# Substitutions in a minibinder against a DUF222 protein

The site on this DUF222 domain-containing protein from Mycobacteriales mixes nonpolar side chains with charged and polar ones. Covering such a surface displaces water, which favors the nonpolar groups but can leave polar groups without partners. No binder here has been made or assayed; all structures and binding effects are computed.

Target sequence: MSAVELLGQAQRILNEPRPDGLSSRMAAFLARQALEQLIEQRCERLGAPVAWASTRSKLVVLRSLDSEEAADSAAIAWNRLSSACHVHAFELQPSAAEVRHLCGVVASLLPA

Starting binder, 66 residues: SISEEELAKIMDIVSFFKELKKYFNSLSSSFKIDDEDLKEMILYAIYNDDYWSDEEVELIEKLIDQ

Here is the predicted structure of the unmutated complex.
């Protein structure tokens, strides 16, 4: 599934909240998957094949090849989405508003 | 060895992934992901962020196959 499709599903889940209370957590998981694909794809489009590297290493490469602002926004979003993915059922769940904002940050990395 | 707290976190994430599989299985054919591709996406996610030990990842993998 492509990054565009993953992000679309995350946004759909946020717009049609689930009765089981998992909407924000599912959306965060999907948005993080999309973001990871977009980071890799952008590095590759900028001339750096990084498929073998960790996301942290890919973000360092992105900062070197793209703007500091774009790379720092991606890094912040990745860290916040990762924290949301690690929350379990007995902890405070991520807010829909925060996850929706992070989906917007991920969308800014989509190719034009 | 896996502690009781770690086991609770593992069972929670396995339950979450089972609900995620149900979500994708309910989608139309244009957005449907087959079970093997979904499994690969899930395993990539747990390997990629260093939150889970190798022992925890192995157990998560076995439990999501049930």

Each step makes substitutions in the best binder so far, called the incumbent.

## 1. Positions 5 and 44

The predicted binding outcome for glutamate 5 to lysine with tyrosine 44 to asparagine, relative to the starting binder, is a gain. Position 5 has no stable contact in either form, and Tyr44 only grazes target Gln33, Glu36 and Lys58, which Asn44 leaves alone. Binder Met41 gains packing against target Leu6 and Phe29, while binder Asn48 loses its hydrogen bonds to target Glu36 and Thr55. The cause of the gain is unclear. This variant becomes the incumbent.

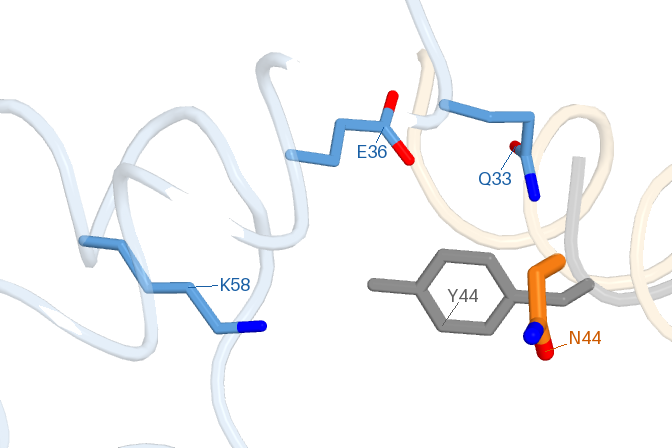
Tyrosine 44 to asparagine near target Gln33, Glu36 and Lys58, with the old side chain gray, the new one orange and target residues blue. The close-ups each come from a single predicted structure, whose polar contacts are dashed; a bond that most other predictions lack is treated as absent in the text.

## 2. Positions 16 and 48

The variant with phenylalanine 16 to aspartate and asparagine 48 to glutamine is predicted to bind far less strongly than the incumbent. Phe16, in the first helix, lies against target Arg25, Met26 and Phe29. Aspartate trades that packing for a salt bridge to Arg25, while binder Asp12 loses its own. Gln48 adds hydrogen bonds to target Thr55, but the new polar contacts apparently cannot replace the ring.

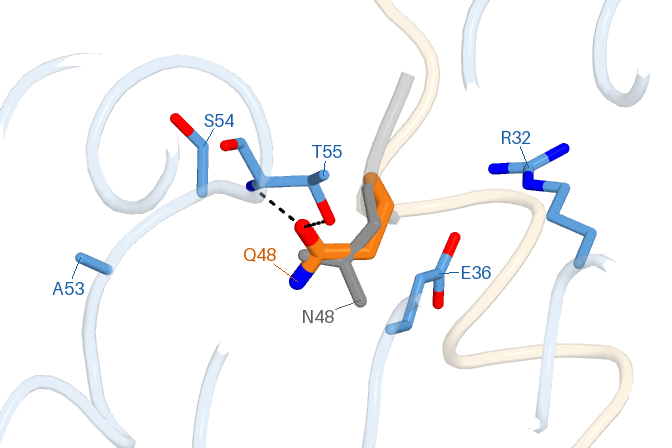
Asparagine 48 to glutamine near target Arg32, Glu36, Ala53, Ser54 and Thr55.

## 3. Positions 9 and 24

Lysine 9 to leucine and phenylalanine 24 to tryptophan are assessed next, and modelled binding is weaker than the incumbent's. Leu9 retains the contact with target His88. Trp24 stays on target Leu30 but exchanges Gln9 for Met1. Binder Asp12 loses its hydrogen bond to the backbone of target Ala89, which may contribute, although neither substitution is clearly responsible.

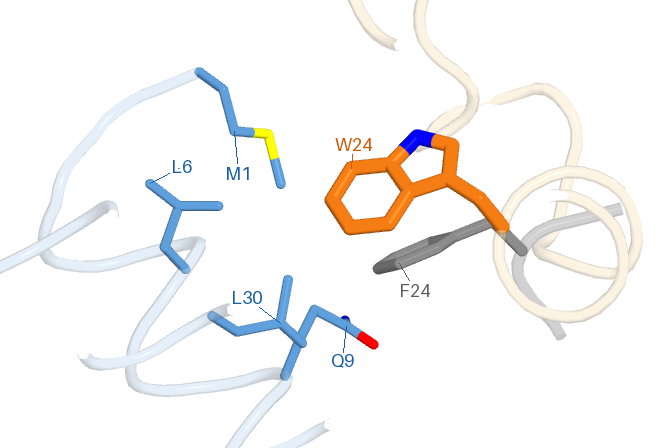
Phenylalanine 24 to tryptophan near target Met1, Leu6, Gln9 and Leu30.

## 4. Positions 48 and 51

With asparagine 48 to serine and tyrosine 51 to glutamine, predicted recognition of the target is poorer. Ser48 gains a hydrogen bond to target Glu36, but Gln51 only brushes target His86, where the tyrosine rested. Binder Asp50 also loses its salt bridge to target Arg56. The aromatic ring may help seat this binder loop.

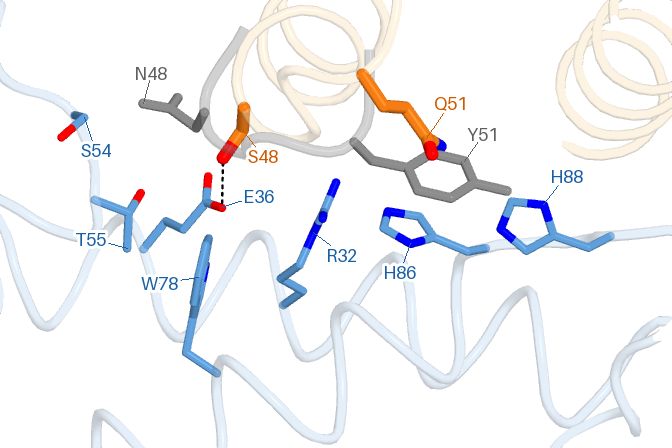
Asparagine 48 to serine and tyrosine 51 to glutamine near target Arg32, Glu36, Thr55, Trp78 and His86.

## 5. Positions 16 and 19

For phenylalanine 16 to lysine with glutamate 19 to threonine, the computed binding outcome is a large loss against the incumbent. Lys16 hydrogen-bonds to the backbone of target Cys85, but gives up the ring's packing and brings positive charge near target Arg25. Thr19 removes a like-charge approach to target Asp20, along with contact to Leu22. Large losses now accompany both charges at position 16, suggesting that nonpolar coverage matters there.

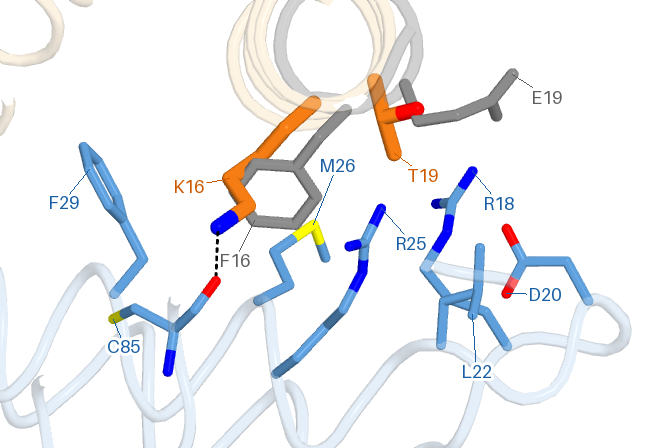
Phenylalanine 16 to lysine and glutamate 19 to threonine near target Asp20, Leu22, Arg25, Met26, Phe29 and Cys85.

## 6. Positions 33 and 49

The variant carrying isoleucine 33 to leucine and aspartate 49 to valine is expected to bind much less strongly than the incumbent. Either residue at position 33 touches target Met1. Asp49, in a loop, forms a salt bridge with target Arg32 and a hydrogen bond with His86. Valine lies against target Trp78 and His86 but can make neither bond, the likelier source of the loss. The salt bridge from binder Asp50 also disappears.

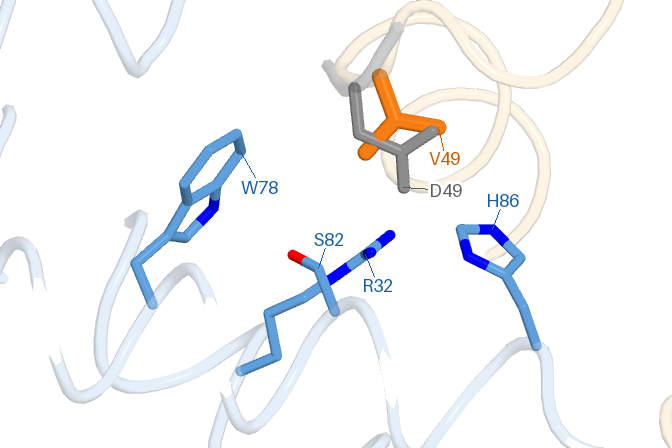
Aspartate 49 to valine near target Arg32, Trp78, Ser82 and His86.

## 7. Positions 9 and 41

Here the substitutions are lysine 9 to glycine and methionine 41 to serine, and predicted binding is far weaker than the incumbent's. Met41, in the second helix, fits against target Leu6, Phe29 and Gln33; serine keeps only the backbone hydrogen bond to Gln33. Gly9 nearly loses contact with target His88 and may also destabilize its helix. Both substitutions remove packing, so either could contribute.

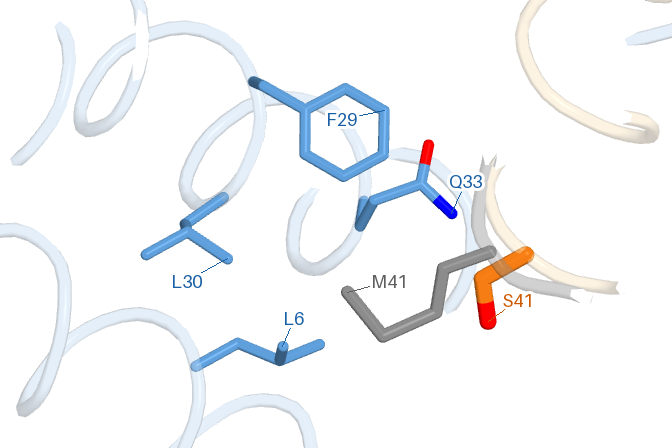
Methionine 41 to serine near target Leu6, Phe29, Leu30 and Gln33.

## 8. Positions 12 and 42

With aspartate 12 to leucine and isoleucine 42 to valine, modelled recognition declines. Val42 preserves contact with target Phe29. Leu12 still meets target His88, but forfeits the salt bridge to Arg25 and the hydrogen bond to the Ala89 backbone. A hydrocarbon side chain seems poorly matched to these polar partners.

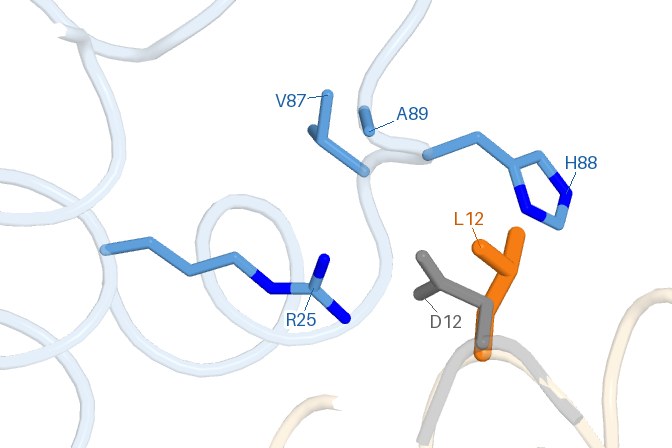
Aspartate 12 to leucine near target Arg25, Val87, His88 and Ala89.

## 9. Positions 30 and 45

The predicted binding outcome for serine 30 to proline with alanine 45 to leucine is a gain over the incumbent. Ala45, in the second helix, touches target Phe29. Leucine extends that packing to target Arg32 and Cys85 and keeps the backbone hydrogen bond to Arg32, plausibly filling unused space. Pro30 has no lasting target contact but may shape its loop, where binder Phe31 gains a backbone hydrogen bond to target Gln9. Their contributions cannot be separated. Both enter the new incumbent.

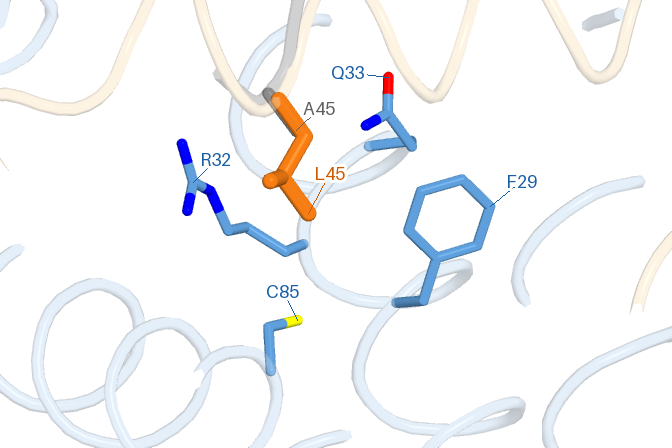
Alanine 45 to leucine near target Phe29, Arg32, Gln33 and Cys85.

## 10. Positions 12 and 33

The variant with aspartate 12 to serine and isoleucine 33 to glutamate is predicted to bind far less strongly than the incumbent. Ser12 hydrogen-bonds to target Arg25 and the Val87 backbone, but offers no charge for a salt bridge. Glu33 still touches target Met1, now placing a carboxylate beside a nonpolar side chain. Both changes plausibly worsen the chemical match.

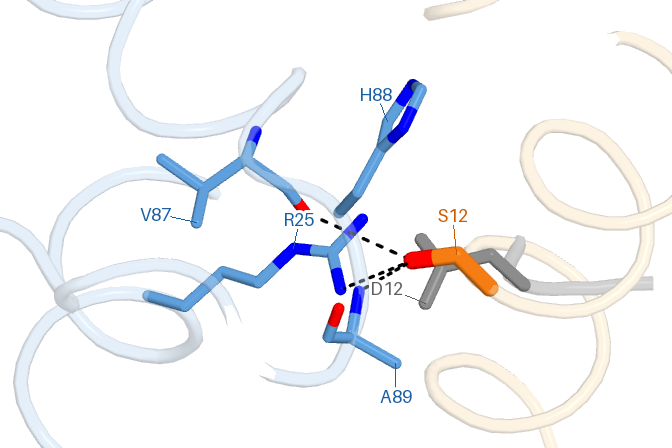
Aspartate 12 to serine near target Arg25, Val87, His88 and Ala89.

## 11. Positions 41 and 48

Methionine 41 to serine is assessed with asparagine 48 to histidine, and computed binding is much weaker than the incumbent's. Ser41 touches target Phe29 but no longer packs against Leu6 or Gln33. Position 48 stays in marginal contact, and binder Phe31 loses contacts with target Gln9 and Arg12. The same serine accompanies the large loss in step 7, strengthening the case for methionine.

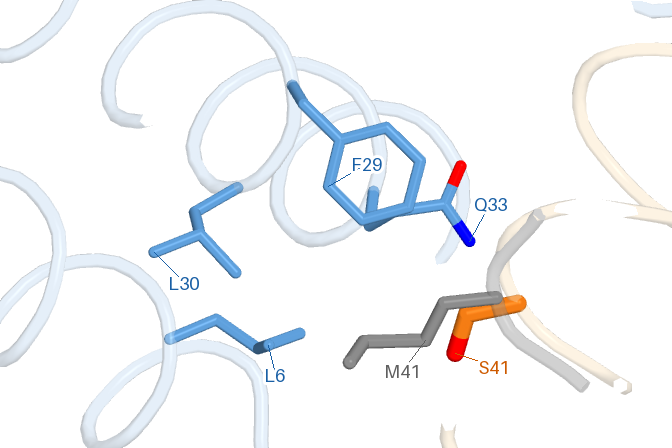
Methionine 41 to serine near target Leu6, Phe29, Leu30 and Gln33.

## 12. Positions 25 and 31

With asparagine 25 to arginine and phenylalanine 31 to leucine, predicted recognition is essentially intact. Position 25 has no persistent contact either way. Leu31 meets target Met1 in place of Gln9 and Arg12, while binder Tyr23 and Phe24 pick up contacts with Gln9, perhaps compensating. The incumbent is retained.

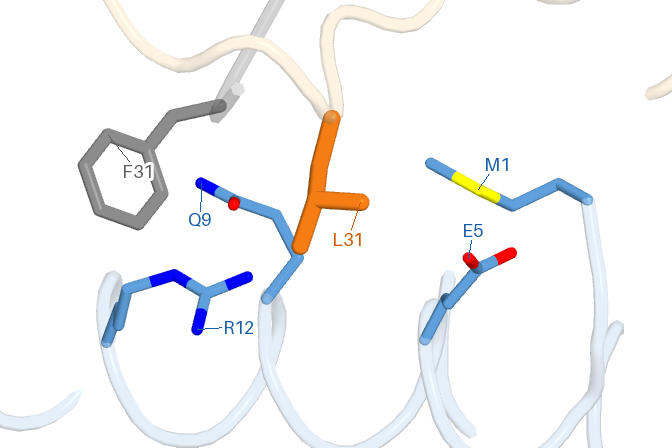
Phenylalanine 31 to leucine near target Met1, Glu5, Gln9 and Arg12.

## 13. Positions 27 and 51

For leucine 27 to phenylalanine with tyrosine 51 to isoleucine, the modelled binding outcome is a loss against the incumbent. Position 27 gives up only a glancing contact with target Arg12. Ile51, like glutamine earlier, scarcely reaches target His86. This suggests that the flat ring of tyrosine, more than hydrophobicity alone, suits the histidine.

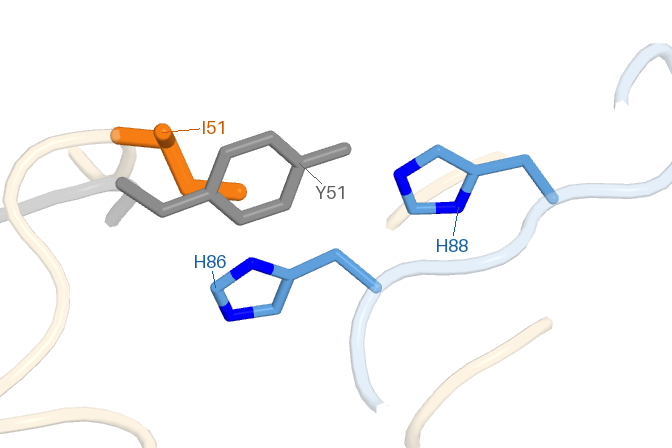
Tyrosine 51 to isoleucine near target His86 and His88.

## 14. Positions 19 and 27

The variant with glutamate 19 to alanine and leucine 27 to serine is expected to bind about as strongly as the incumbent. Ala19 removes the like charge near target Asp20 but also most contact with Leu22, effects that may cancel. Ser27 makes no regular contact. This tolerance points toward Lys16 as the main cause in step 5. The incumbent stands.

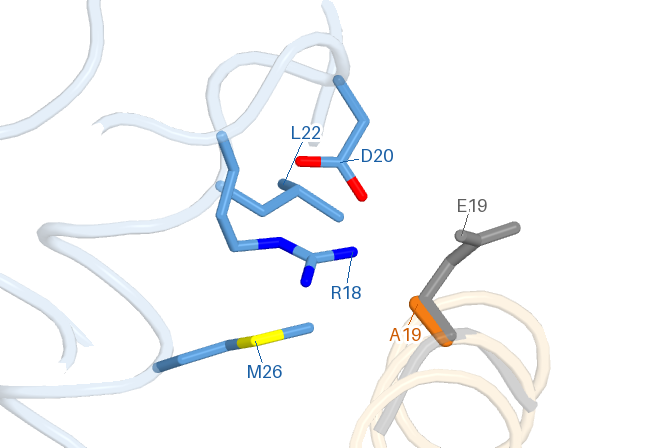
Glutamate 19 to alanine near target Arg18, Asp20, Leu22 and Met26.

## 15. Positions 17 and 49

This step assesses phenylalanine 17 to asparagine with aspartate 49 to threonine, and predicted binding is weaker than the incumbent's. Neither residue at position 17 holds a target contact, although an effect on the binder's fold is possible. Thr49 rests against target His86 without the aspartate's hydrogen bond to it or salt bridge to Arg32. New hydrogen bonds from binder Asn44 to target Gln33 and Glu36 apparently do not compensate.

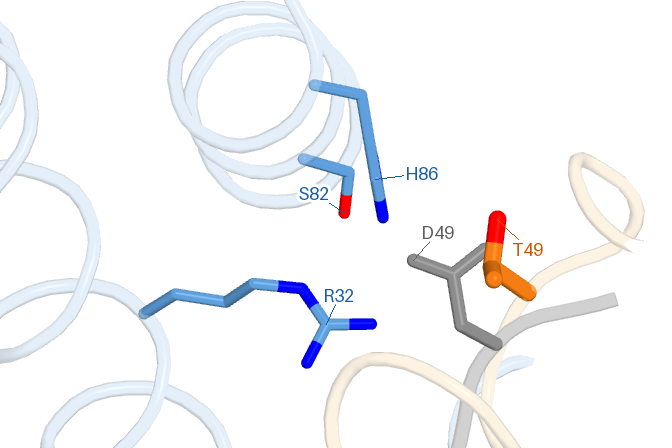
Aspartate 49 to threonine near target Arg32, Ser82 and His86.

## 16. Positions 12 and 50

With aspartate 12 to asparagine and aspartate 50 to lysine, computed recognition is poorer. Asn12 resembles aspartate in shape and hydrogen-bonds to target Arg25 and the Val87 backbone, but is uncharged. Lys50 loses the salt bridge to target Arg56 and finds no other partner. Removing these two charge pairings probably explains the decline.

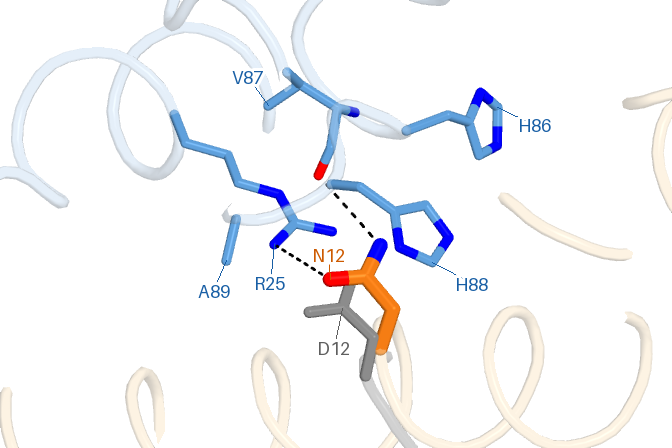
Aspartate 12 to asparagine near target Arg25, His86, Val87, His88 and Ala89.

## 17. Positions 13 and 23

The predicted binding outcome for isoleucine 13 to phenylalanine with tyrosine 23 to tryptophan is a large loss against the incumbent. Position 13 only skims target Arg25 in either form. Trp23 keeps target Ile13 and Met26, drops Arg18 and adds Gln9 and Leu30, while binder Phe31 and Ile33 lose their target contacts. The larger ring may displace that loop, or Phe13 may crowd the binder itself.

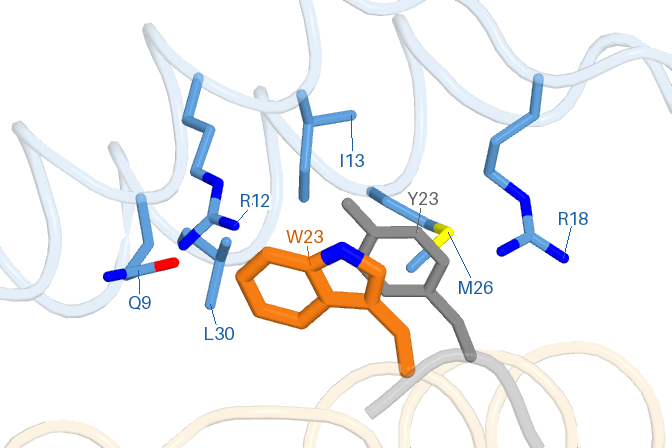
Tyrosine 23 to tryptophan near target Gln9, Arg12, Ile13, Arg18, Met26 and Leu30.

## What the target wants

The best design comes from step 9 and carries Lys5, Pro30, Asn44 and Leu45. It is predicted to bind better than the starting binder, with a confidently modelled interface.

Final sequence: SISEKELAKIMDIVSFFKELKKYFNSLSSPFKIDDEDLKEMILNLIYNDDYWSDEEVELIEKLIDQ

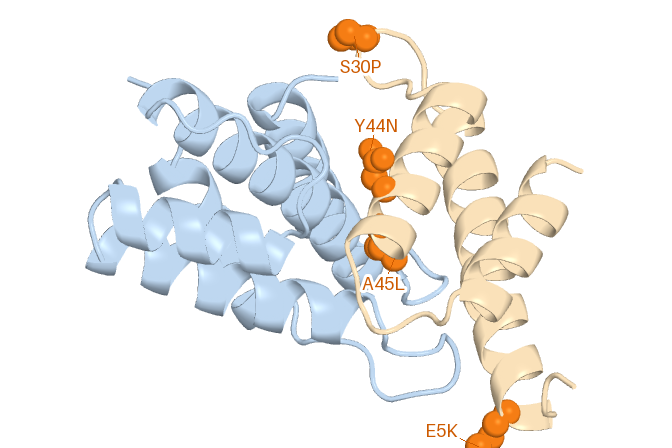
The whole final complex, with the target pale blue, the binder pale orange and side chains that differ from the start as orange spheres.

Because all substitutions come in pairs, individual preferences are inferences. The predictions favor nonpolar coverage of target Met26, Phe29 and their neighbors, supplied by an aromatic ring at binder position 16, methionine at 41 and leucine at 45. Binder Leu20 and Ile42 also line this patch, with Tyr23 and Phe24 alongside.

Around that center, the predictions favor aspartates at binder positions 12 and 49, paired with target Arg25 and Arg32, and less certainly at 50, facing Arg56. Tyrosine at 51 suits target His86. Binder positions 19, 25, 27 and 31 tolerate at least some change.

The changes to avoid, on these predictions, are a charge at 16, serine at 41, loss of the acidic groups and loss of the ring at 51. Tryptophan at 23 or 24 appears only in variants with weaker predicted binding, and added hydrogen bonds do not appear to make up for lost packing or salt bridges.